Scientist: The target is a (2Fe-2S)-binding protein from a Cloacimonadota bacterium.

Target sequence: MKISFILNGKKIELDVDPMRRLIDVLRDDLGRTEVKEGCGEGECGACTILLNGKPVTSCILNAIHADGAEIITSVHIAQTTIGKIIVDSFDENNAVQCGFCFPGFLVTSYHYLTQIGEANPSKIKKALSGNICRCTGYKKIIDSVMSACKKKQ

Starting minibinder sequence: LREQLRETRKKLREHKRVLKFLKKQEKRIKRMIRRNEKSEDRNPSYQERLEDNLEVTRKMRKKIKRRIKRLKKEIRKLERMIKNA

In silico complex, binder last:
């Protein structure tokens, strides 16, 4: 089936099995290896992307879900003004140790800053609840998003 | 006309397979939601993410269903044109 979508601002057309996992299309067919796979069941959030501005787990969606959509990954977000603020804040708080979970947290944090942006630990914890990191302390991640919210102001 | 009809019928078969698959995926995600709701280790973050994925899947199913209706209408039109030629 032919599908078409926007990936990181670029038009993409593919002839693909519409039932192929979206993460496999992004990683293997389109070279978006910044989209990581942890659990494969949508639980850990390592595969988080923005689909039409909404954070979703690409490992339990399929190629057909991309058709007519706009998809943004962590690499594109890192080039934005807000994305740079988030990256700097995570570095300053030592919240990035292995880099495996960070792309998913960057996507989710970007969504929080652009939609809510309030420096509130309870709201930040709720917004980040779809992402798990075993390498970095969750407190450091929350503190990093808190710092990013204050810098954005 | 006959080539157009063959191509449109092929697209209809593909979309019918996709519709059936998306219905199965909705049921799968609903079962995952129910399983997590009953779990002693209920994870609210996992629950919310599953509900978001369910919504995205439902929207796509509705979109595919509309395309199927459009393809069926196009096939009927092409069949009439061939019969009247």
């Amino acid at each position: 089936m032919k599908i078409s979508f926007i990936l990181n601002g670029k038009k993409i057309e593919l002839d693909v099995d519409p039932m192929r996992r979206l993460i496999d299309v992004l990683r293997d067919d389109l070279g978006r290896t910044e989209v990581k796979e942890g659990c494969g069941e949508g639980e850990c959030g390592a595969c988080t992307i923005l689909l039409n501005g909404k954070p979703v787990t690409s490992c339990i969606l399929n190629a057909i879900h991309a058709d007519g959509a706009e998809i943004i990954t962590s690499v594109h977000i890192a080039q934005t003004t807000i994305g740079k603020i988030i990256v700097d804040s995570f570095d300053e708080n030592n919240a990035v140790q292995c880099g495996f979970c960070f792309p998913g947290f960057l996507v989710t944090s970007y969504h929080y800053l652009t939609q809510i942006g309030e420096a509130n630990p309870s709201k930040i914890k709720k917004a980040l609840s779809g992402n798990i990191c075993r390498c970095t302390g969750y407190k450091k991640i929350i503190d990093s998003v808190m710092s990013a919210c204050k810098k954005k102001q | 006309l006959r080539e157009q009809l063959r191509e449109t019928r092929k697209k209809l078969r593909e979309h019918k397979r996709v519709l059936k698959f998306l219905k199965k995926q909705e049921k799968r995600i609903k079962r995952m939601i129910r399983r997590n709701e009953k779990s002693e280790d209920r994870n609210p973050s996992y629950q919310e993410r599953l509900e978001d994925n369910l919504e995205v899947t439902r929207k796509m199913r509705k979109k595919i269903k509309r395309r199927i209706k459009r393809l069926k209408k196009e096939i009927r039109k092409l069949e009439r044109m061939i019969k009247n030629a």

The structures and outcomes here are computed predictions, not laboratory measurements.

How does the binder replacement V18E affect predicted affinity?

Colleague: Predicted affinity falls sharply. V18, in the binder's first helix, nestles against target M1, P18 and I64. Glutamate still reaches M1 and I64 but loses P18. These neighbours are nonpolar, so the likely cost is burying a charge with nothing to compensate it. The starting sequence remains the working design.

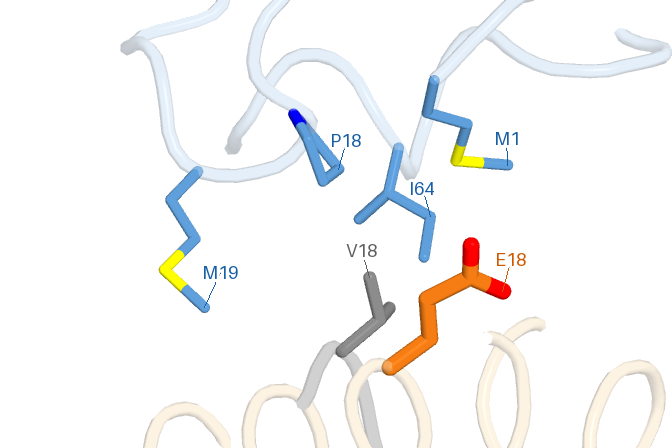
V18E beside target M1, P18, M19 and I64, with the old side chain gray, the new one orange and target residues blue. Each close-up shows one of several predicted models, with close polar atoms joined by dashes; the description keeps to bonds found in a majority of the models.

Scientist: What is the impact of I64Y on modelled binding strength?

Colleague: Modelled binding strength decreases, so isoleucine stays. Binder I64, in the second helix, rests against the target's own I64. Tyrosine keeps that contact and extends to target M1, while binder H15 loses its hold on M1. The larger ring may crowd this patch.

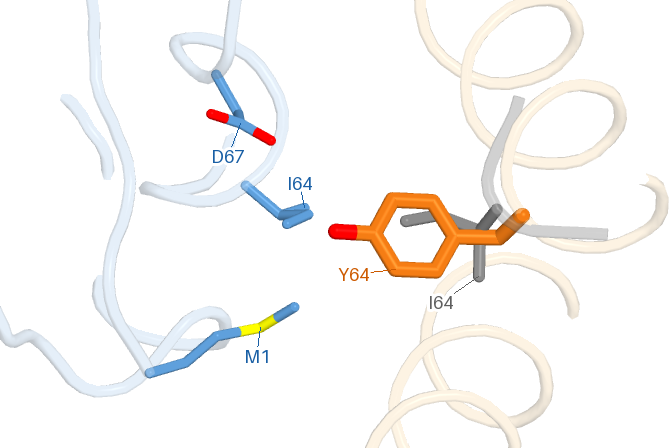
I64Y with target M1, I64 and D67.

Scientist: Does F21Y+S45H+I64M make a better predicted binder?

Colleague: No, a worse one, and it is dropped. Tyrosine keeps the contacts of F21 with target M19 and N62 and adds a hydrogen bond to N62. Histidine at 45 bonds to the side chain of target S129 instead of its backbone and reaches target K126. Methionine still meets target I64. These contacts don't explain the decline.

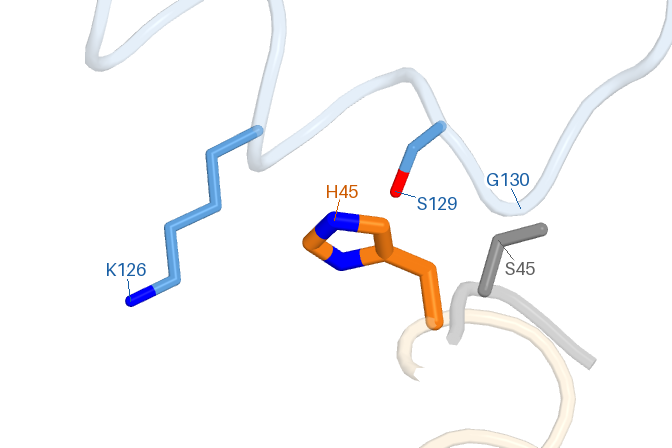
S45H with target K126, S129 and G130.

Scientist: What does V18Y+L22K+M32Y do to computed affinity?

Colleague: Computed affinity drops steeply, and the mutant is set aside. It has no reliable placement on the target, so its contacts are unknown. In the working design, V18 fills a nonpolar spot, L22 grazes target I64 and H65, and M32 grazes target E41. A bulky ring at 18 or a charge at 22 could disrupt the fit, but neither is tested alone.

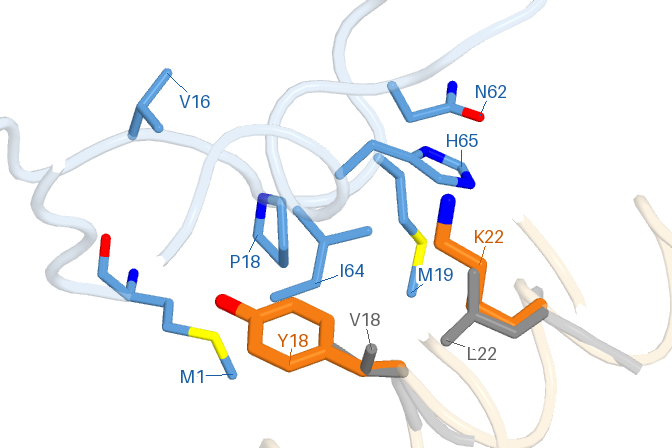
V18Y and L22K overlaid on the working design's pose, near target M1, P18, M19, N62, I64 and H65.

Scientist: How does Y46F+M81A change predicted binding strength?

Colleague: Predicted strength is essentially unaffected, so neither is adopted. Phenylalanine lacks the hydroxyl of Y46 and loses the hydrogen bond to the backbone of target E41, but still lies against target G42 and E43. That bond seems dispensable. Position 81 makes no lasting contact with either side chain.

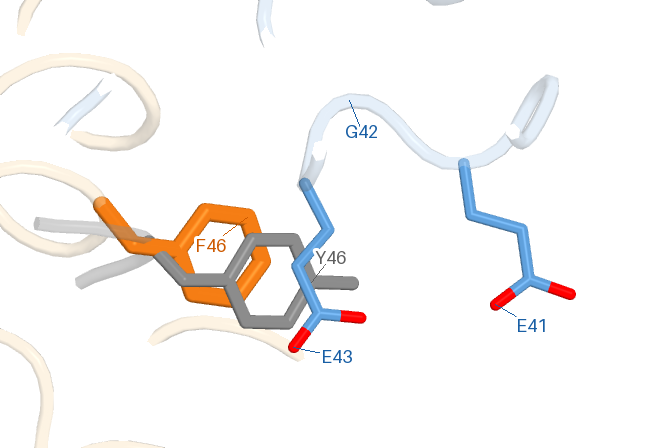
Y46F with target E41, G42 and E43.

Scientist: Is K11M+V18A+Y46F predicted to improve the binder?

Colleague: No, it is predicted to be worse, and the working design stands. Position 11 stays off the interface, and F46 behaves as in the previous mutant. Alanine at 18 gives up target P18 and I64 and only brushes M1. An underfilled nonpolar patch is the likeliest cause.

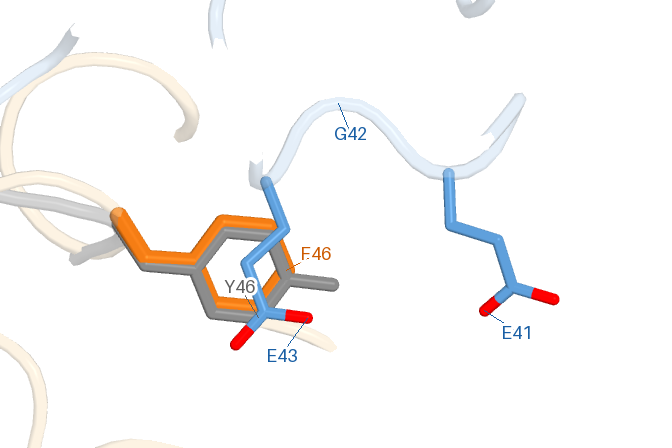
Y46F in this mutant, beside target E41, G42 and E43.

Scientist: What is the expected effect of F21T+Y46R+N53L on affinity?

Colleague: Affinity is expected to decrease, so none is kept. Threonine at 21 retains target M19 but loses N62. Arginine at 46 trades contacts with target E41 and G42 for a salt bridge to E43. Leucine at 53 touches target V56, I60 and L61, but cannot make the asparagine's hydrogen bond to target T57. Any of these losses could contribute.

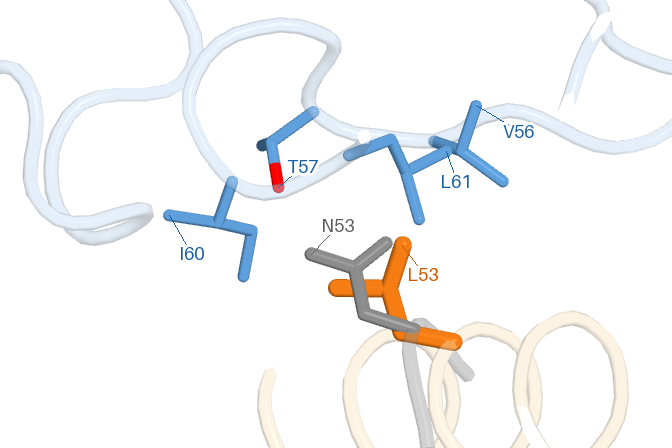
N53L with target V56, T57, I60 and L61.

Scientist: And the impact of E14D+V56K+M60I on computed binding strength?

Colleague: Computed strength decreases, and we leave these behind. The shorter aspartate at 14 loses a faint contact with target M1. Lysine at 56 leaves target L61 and H65 for L51, while isoleucine at 60 still meets target I64 and H65. Binder V18 also loses target I64, and binder K63 its bond to the backbone of target D67. The cost may be spread across the interface.

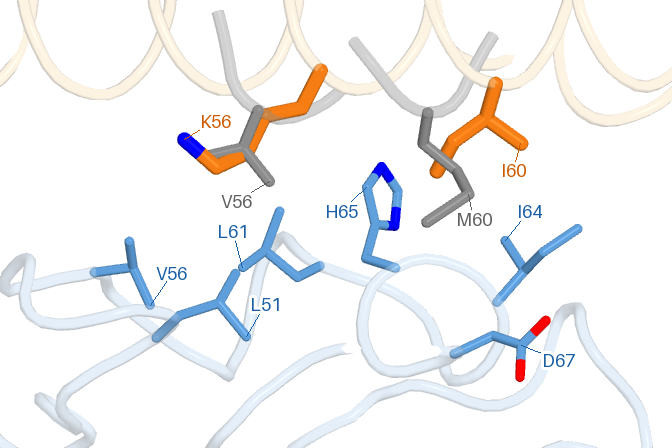
V56K and M60I with target L51, V56, L61, I64, H65 and D67.

Scientist: Does M60Q give a better binder in the predictions?

Colleague: No, it comes out about the same, so methionine stays. Glutamine, similar in length, preserves the contacts with target I64 and H65 and adds hydrogen bonds to the backbone of target I64 and D67. Those bonds may only repay the cost of taking an amide out of water.

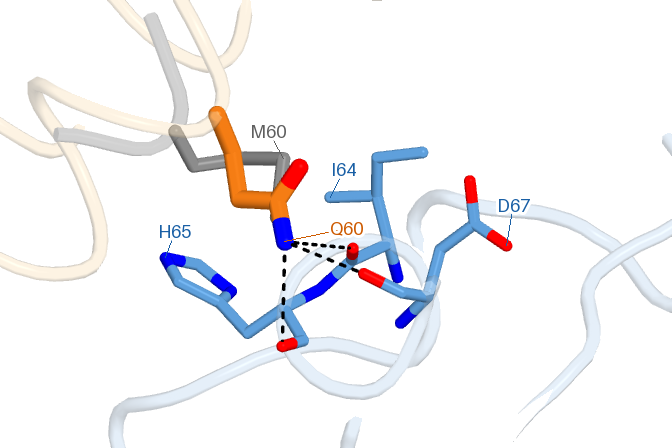
M60Q with target I64, H65 and D67.

Scientist: How does E14M affect modelled affinity?

Colleague: It has no discernible effect on modelled affinity and isn't carried forward. Glutamate only skims target M1, whereas methionine settles against M1 and P18. Extra nonpolar contact at this edge apparently counts for little.

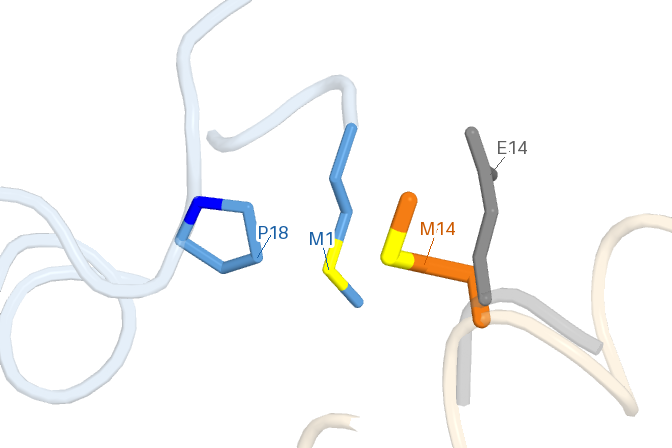
E14M with target M1 and P18.

Scientist: What does V56E do to predicted binding strength?

Colleague: Predicted strength hardly changes, and valine stays. Glutamate swaps the valine's contacts with target L61 and H65 for one with target L51. Unlike position 18, this site tolerates an acid, perhaps because the charge can remain in water.

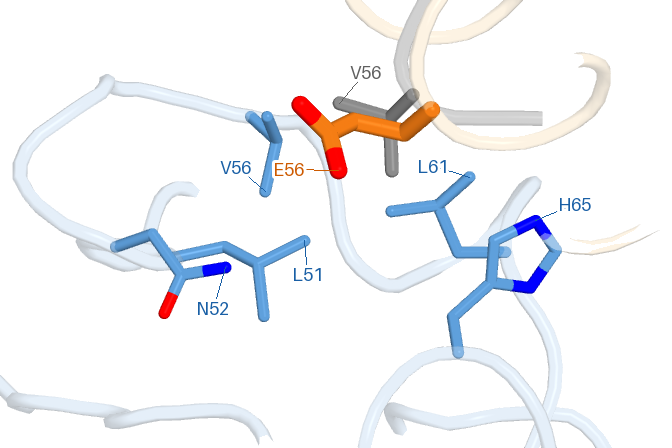
V56E with target L51, N52, V56, L61 and H65.

Scientist: Does Q25L make this a better predicted binder?

Colleague: Yes, it does, and this mutant becomes the working design. Q25, in the first helix, lightly touches target I60 and N62. Leucine does likewise and also brushes target H65. Such faint contacts don't explain the gain, though leucine favors helices and may suit the nearby target I60.

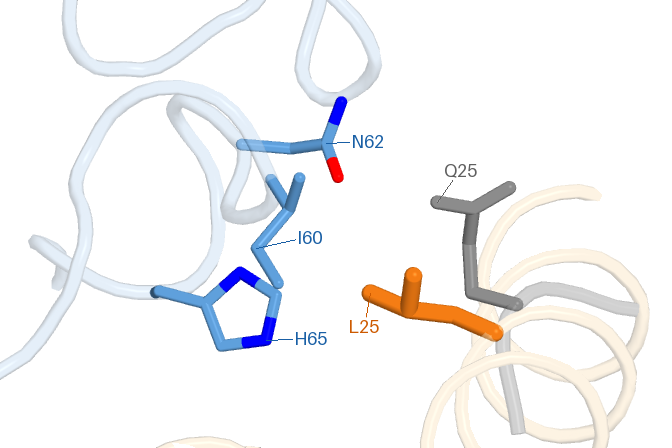
Q25L with target I60, N62 and H65.

Scientist: What is the effect of N53I+M60F on computed affinity?

Colleague: Computed affinity falls a long way, so both are discarded. N53 hydrogen-bonds to the backbone and side chain of target T57. Isoleucine loses those bonds and the contact with target V56, keeping I60 and L61. Phenylalanine at 60 adds target D67 to I64 and H65, while binder V18 loses target I64. As with the N53L mutant, stranding T57 is a plausible cost, though the ring may also crowd its neighbours.

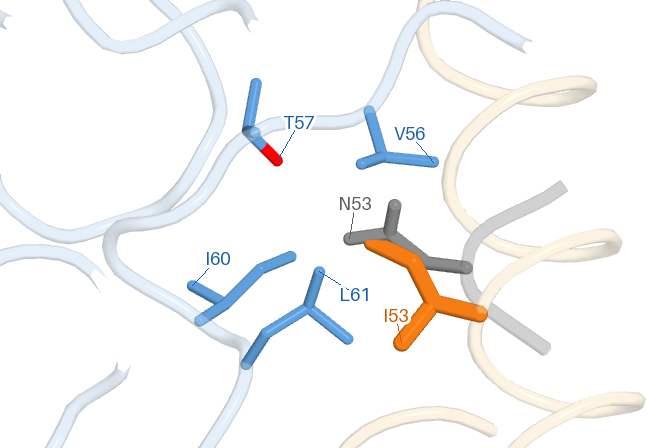
N53I with target V56, T57, I60 and L61.

Scientist: How does E14I+N53D change expected binding strength?

Colleague: Expected strength increases, and both join the working design. Aspartate keeps the hydrogen bonds to target T57 and sits against target V56, T57 and L61. A carboxylate is a strong acceptor, which may suit the threonine's backbone NH and hydroxyl. Isoleucine at 14 only skims target M1 and P18. Elsewhere, binder I29 reaches target I60, and binder R49 exchanges a bond to target N131 for one to the G42 backbone. I suspect the aspartate, but it isn't isolated.

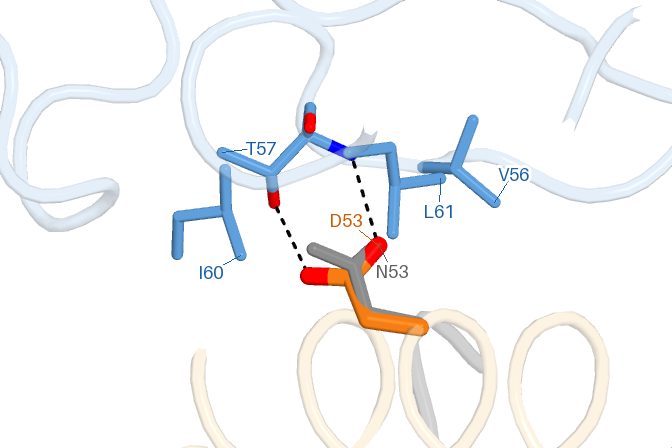
N53D with target V56, T57, I60 and L61.

Scientist: Is the binder predicted to be better with K20E?

Colleague: No, it is predicted to be no different, so lysine stays. Neither side chain makes steady contact with the target, which probably explains why reversing the charge matters so little.

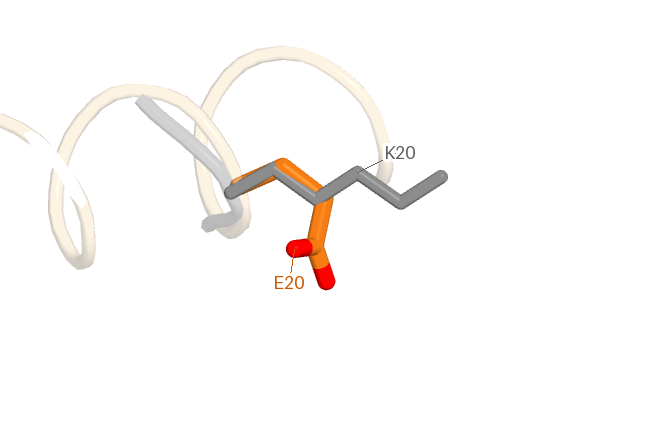
K20E, with no target residue near enough to draw.

Scientist: How does F21H+D52H+V56A affect predicted affinity?

Colleague: Predicted affinity increases, and all three enter the working design. Histidine at 21 keeps target M19 and N62 and adds a hydrogen bond to N62. Histidine at 52 retains target K54 and gains P55, bonding to its backbone. Alanine at 56 largely withdraws, only grazing target L51 and H65. The histidines may help by combining a flat ring with hydrogen bonding, but credit can't be divided, and Y21 bonded to N62 in a mutant that fared worse.

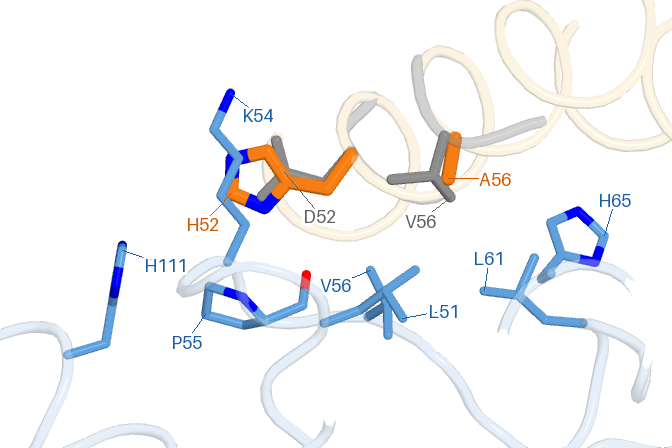
D52H and V56A with target L51, K54, P55, V56, L61, H65 and H111.

Scientist: What is the impact of Y46W+D53N on modelled binding strength?

Colleague: Modelled strength decreases, so Y46 and D53 remain. Tryptophan keeps target E43 and gains G42, with a backbone hydrogen bond. Asparagine still bonds to target T57 but fits less closely against it and loses target V56. Binder R49 shifts its hydrogen bonds from target G42 and T57 to T48. This fits a preference for aspartate at 53, though tryptophan could also be displacing R49.

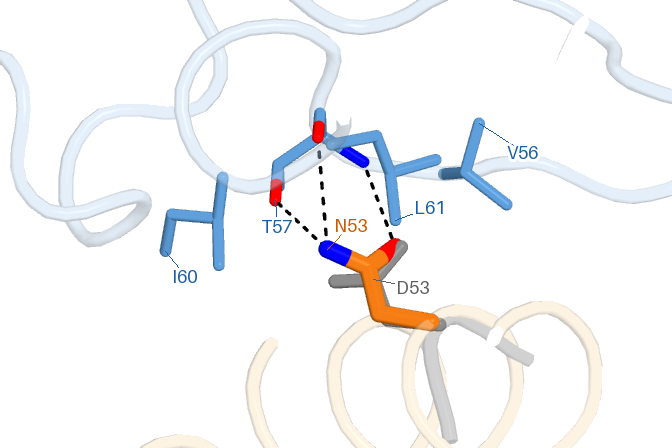
D53N with target V56, T57, I60 and L61.

Scientist: Does R67K make a better binder, as computed?

Colleague: No, the computed result is much the same, and arginine stays. Lysine loses the salt bridge to target D67, and binder K63 loses its bond to that residue's backbone. These links at the rim seem to add little, perhaps because water competes for them.

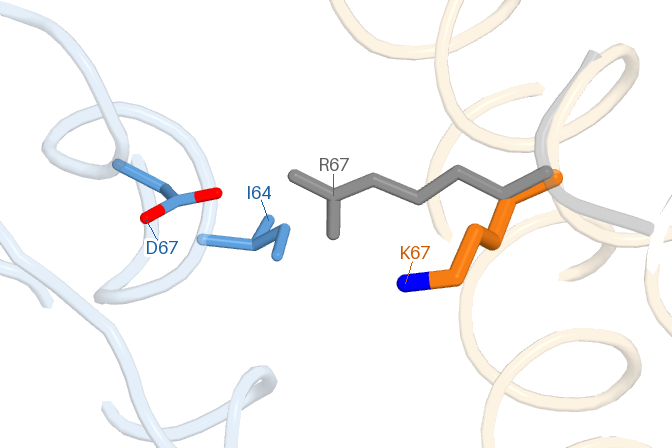
R67K with target I64 and D67.

Scientist: What does I14N+L22I+K63F do to expected affinity?

Colleague: Expected affinity decreases, and the working design is unchanged. Asparagine at 14 loses target M1, while isoleucine at 22 remains a marginal contact near target I64 and H65. Phenylalanine at 63 forfeits the lysine's salt bridge and backbone hydrogen bond to target D67. Binder R67 also lets go of target D67, V18 of target I64, and M60 of target H65. The whole patch appears to loosen, with no single replacement clearly responsible.

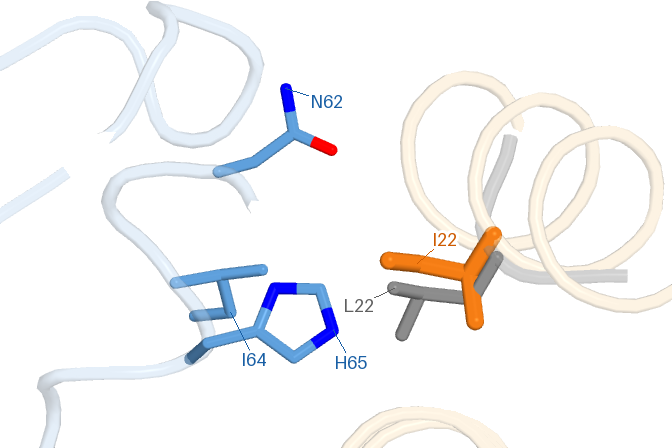
L22I with target N62, I64 and H65.

Scientist: Which design is best overall?

Colleague: The one carrying E14I+F21H+Q25L+D52H+N53D+V56A. It is predicted to bind far better than the start, with a confidently modelled interface.

Final sequence: LREQLRETRKKLRIHKRVLKHLKKLEKRIKRMIRRNEKSEDRNPSYQERLEHDLEATRKMRKKIKRRIKRLKKEIRKLERMIKNA

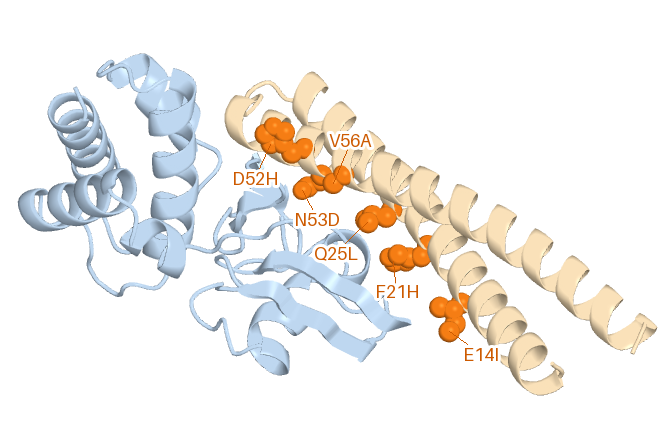
The final complex, with the target pale blue, the binder pale orange and side chains that differ from the start as orange spheres.

Scientist: What does this target want from a binder?

Colleague: The predictions favor compact nonpolar side chains against target M1, P18 and I64, namely valine at binder 18 and isoleucine at binder 64. Binder M60 covers target I64 and H65, although glutamine does about as well, and leucine is preferred to glutamine at binder 25.

They also favor a short hydrogen-bond acceptor at binder 53 facing target T57, with aspartate in the best designs. Around it, binder R49 bonds to target T57 and the G42 and G130 backbones, and binder T57 to target H65. Histidines at binder 21 and 52, with alanine at 56, are favored as a set, the rings meeting target N62 and P55. Binder Y46 lies against target E43, where its hydroxyl seems optional.

The predictions argue against an acid at 18 and tyrosine at 64. Less certainly, since other replacements came with them, they disfavor alanine or tyrosine at 18, nonpolar side chains at 53 and losing the lysine at 63. Added contacts or hydrogen bonds alone are no assurance of a predicted gain.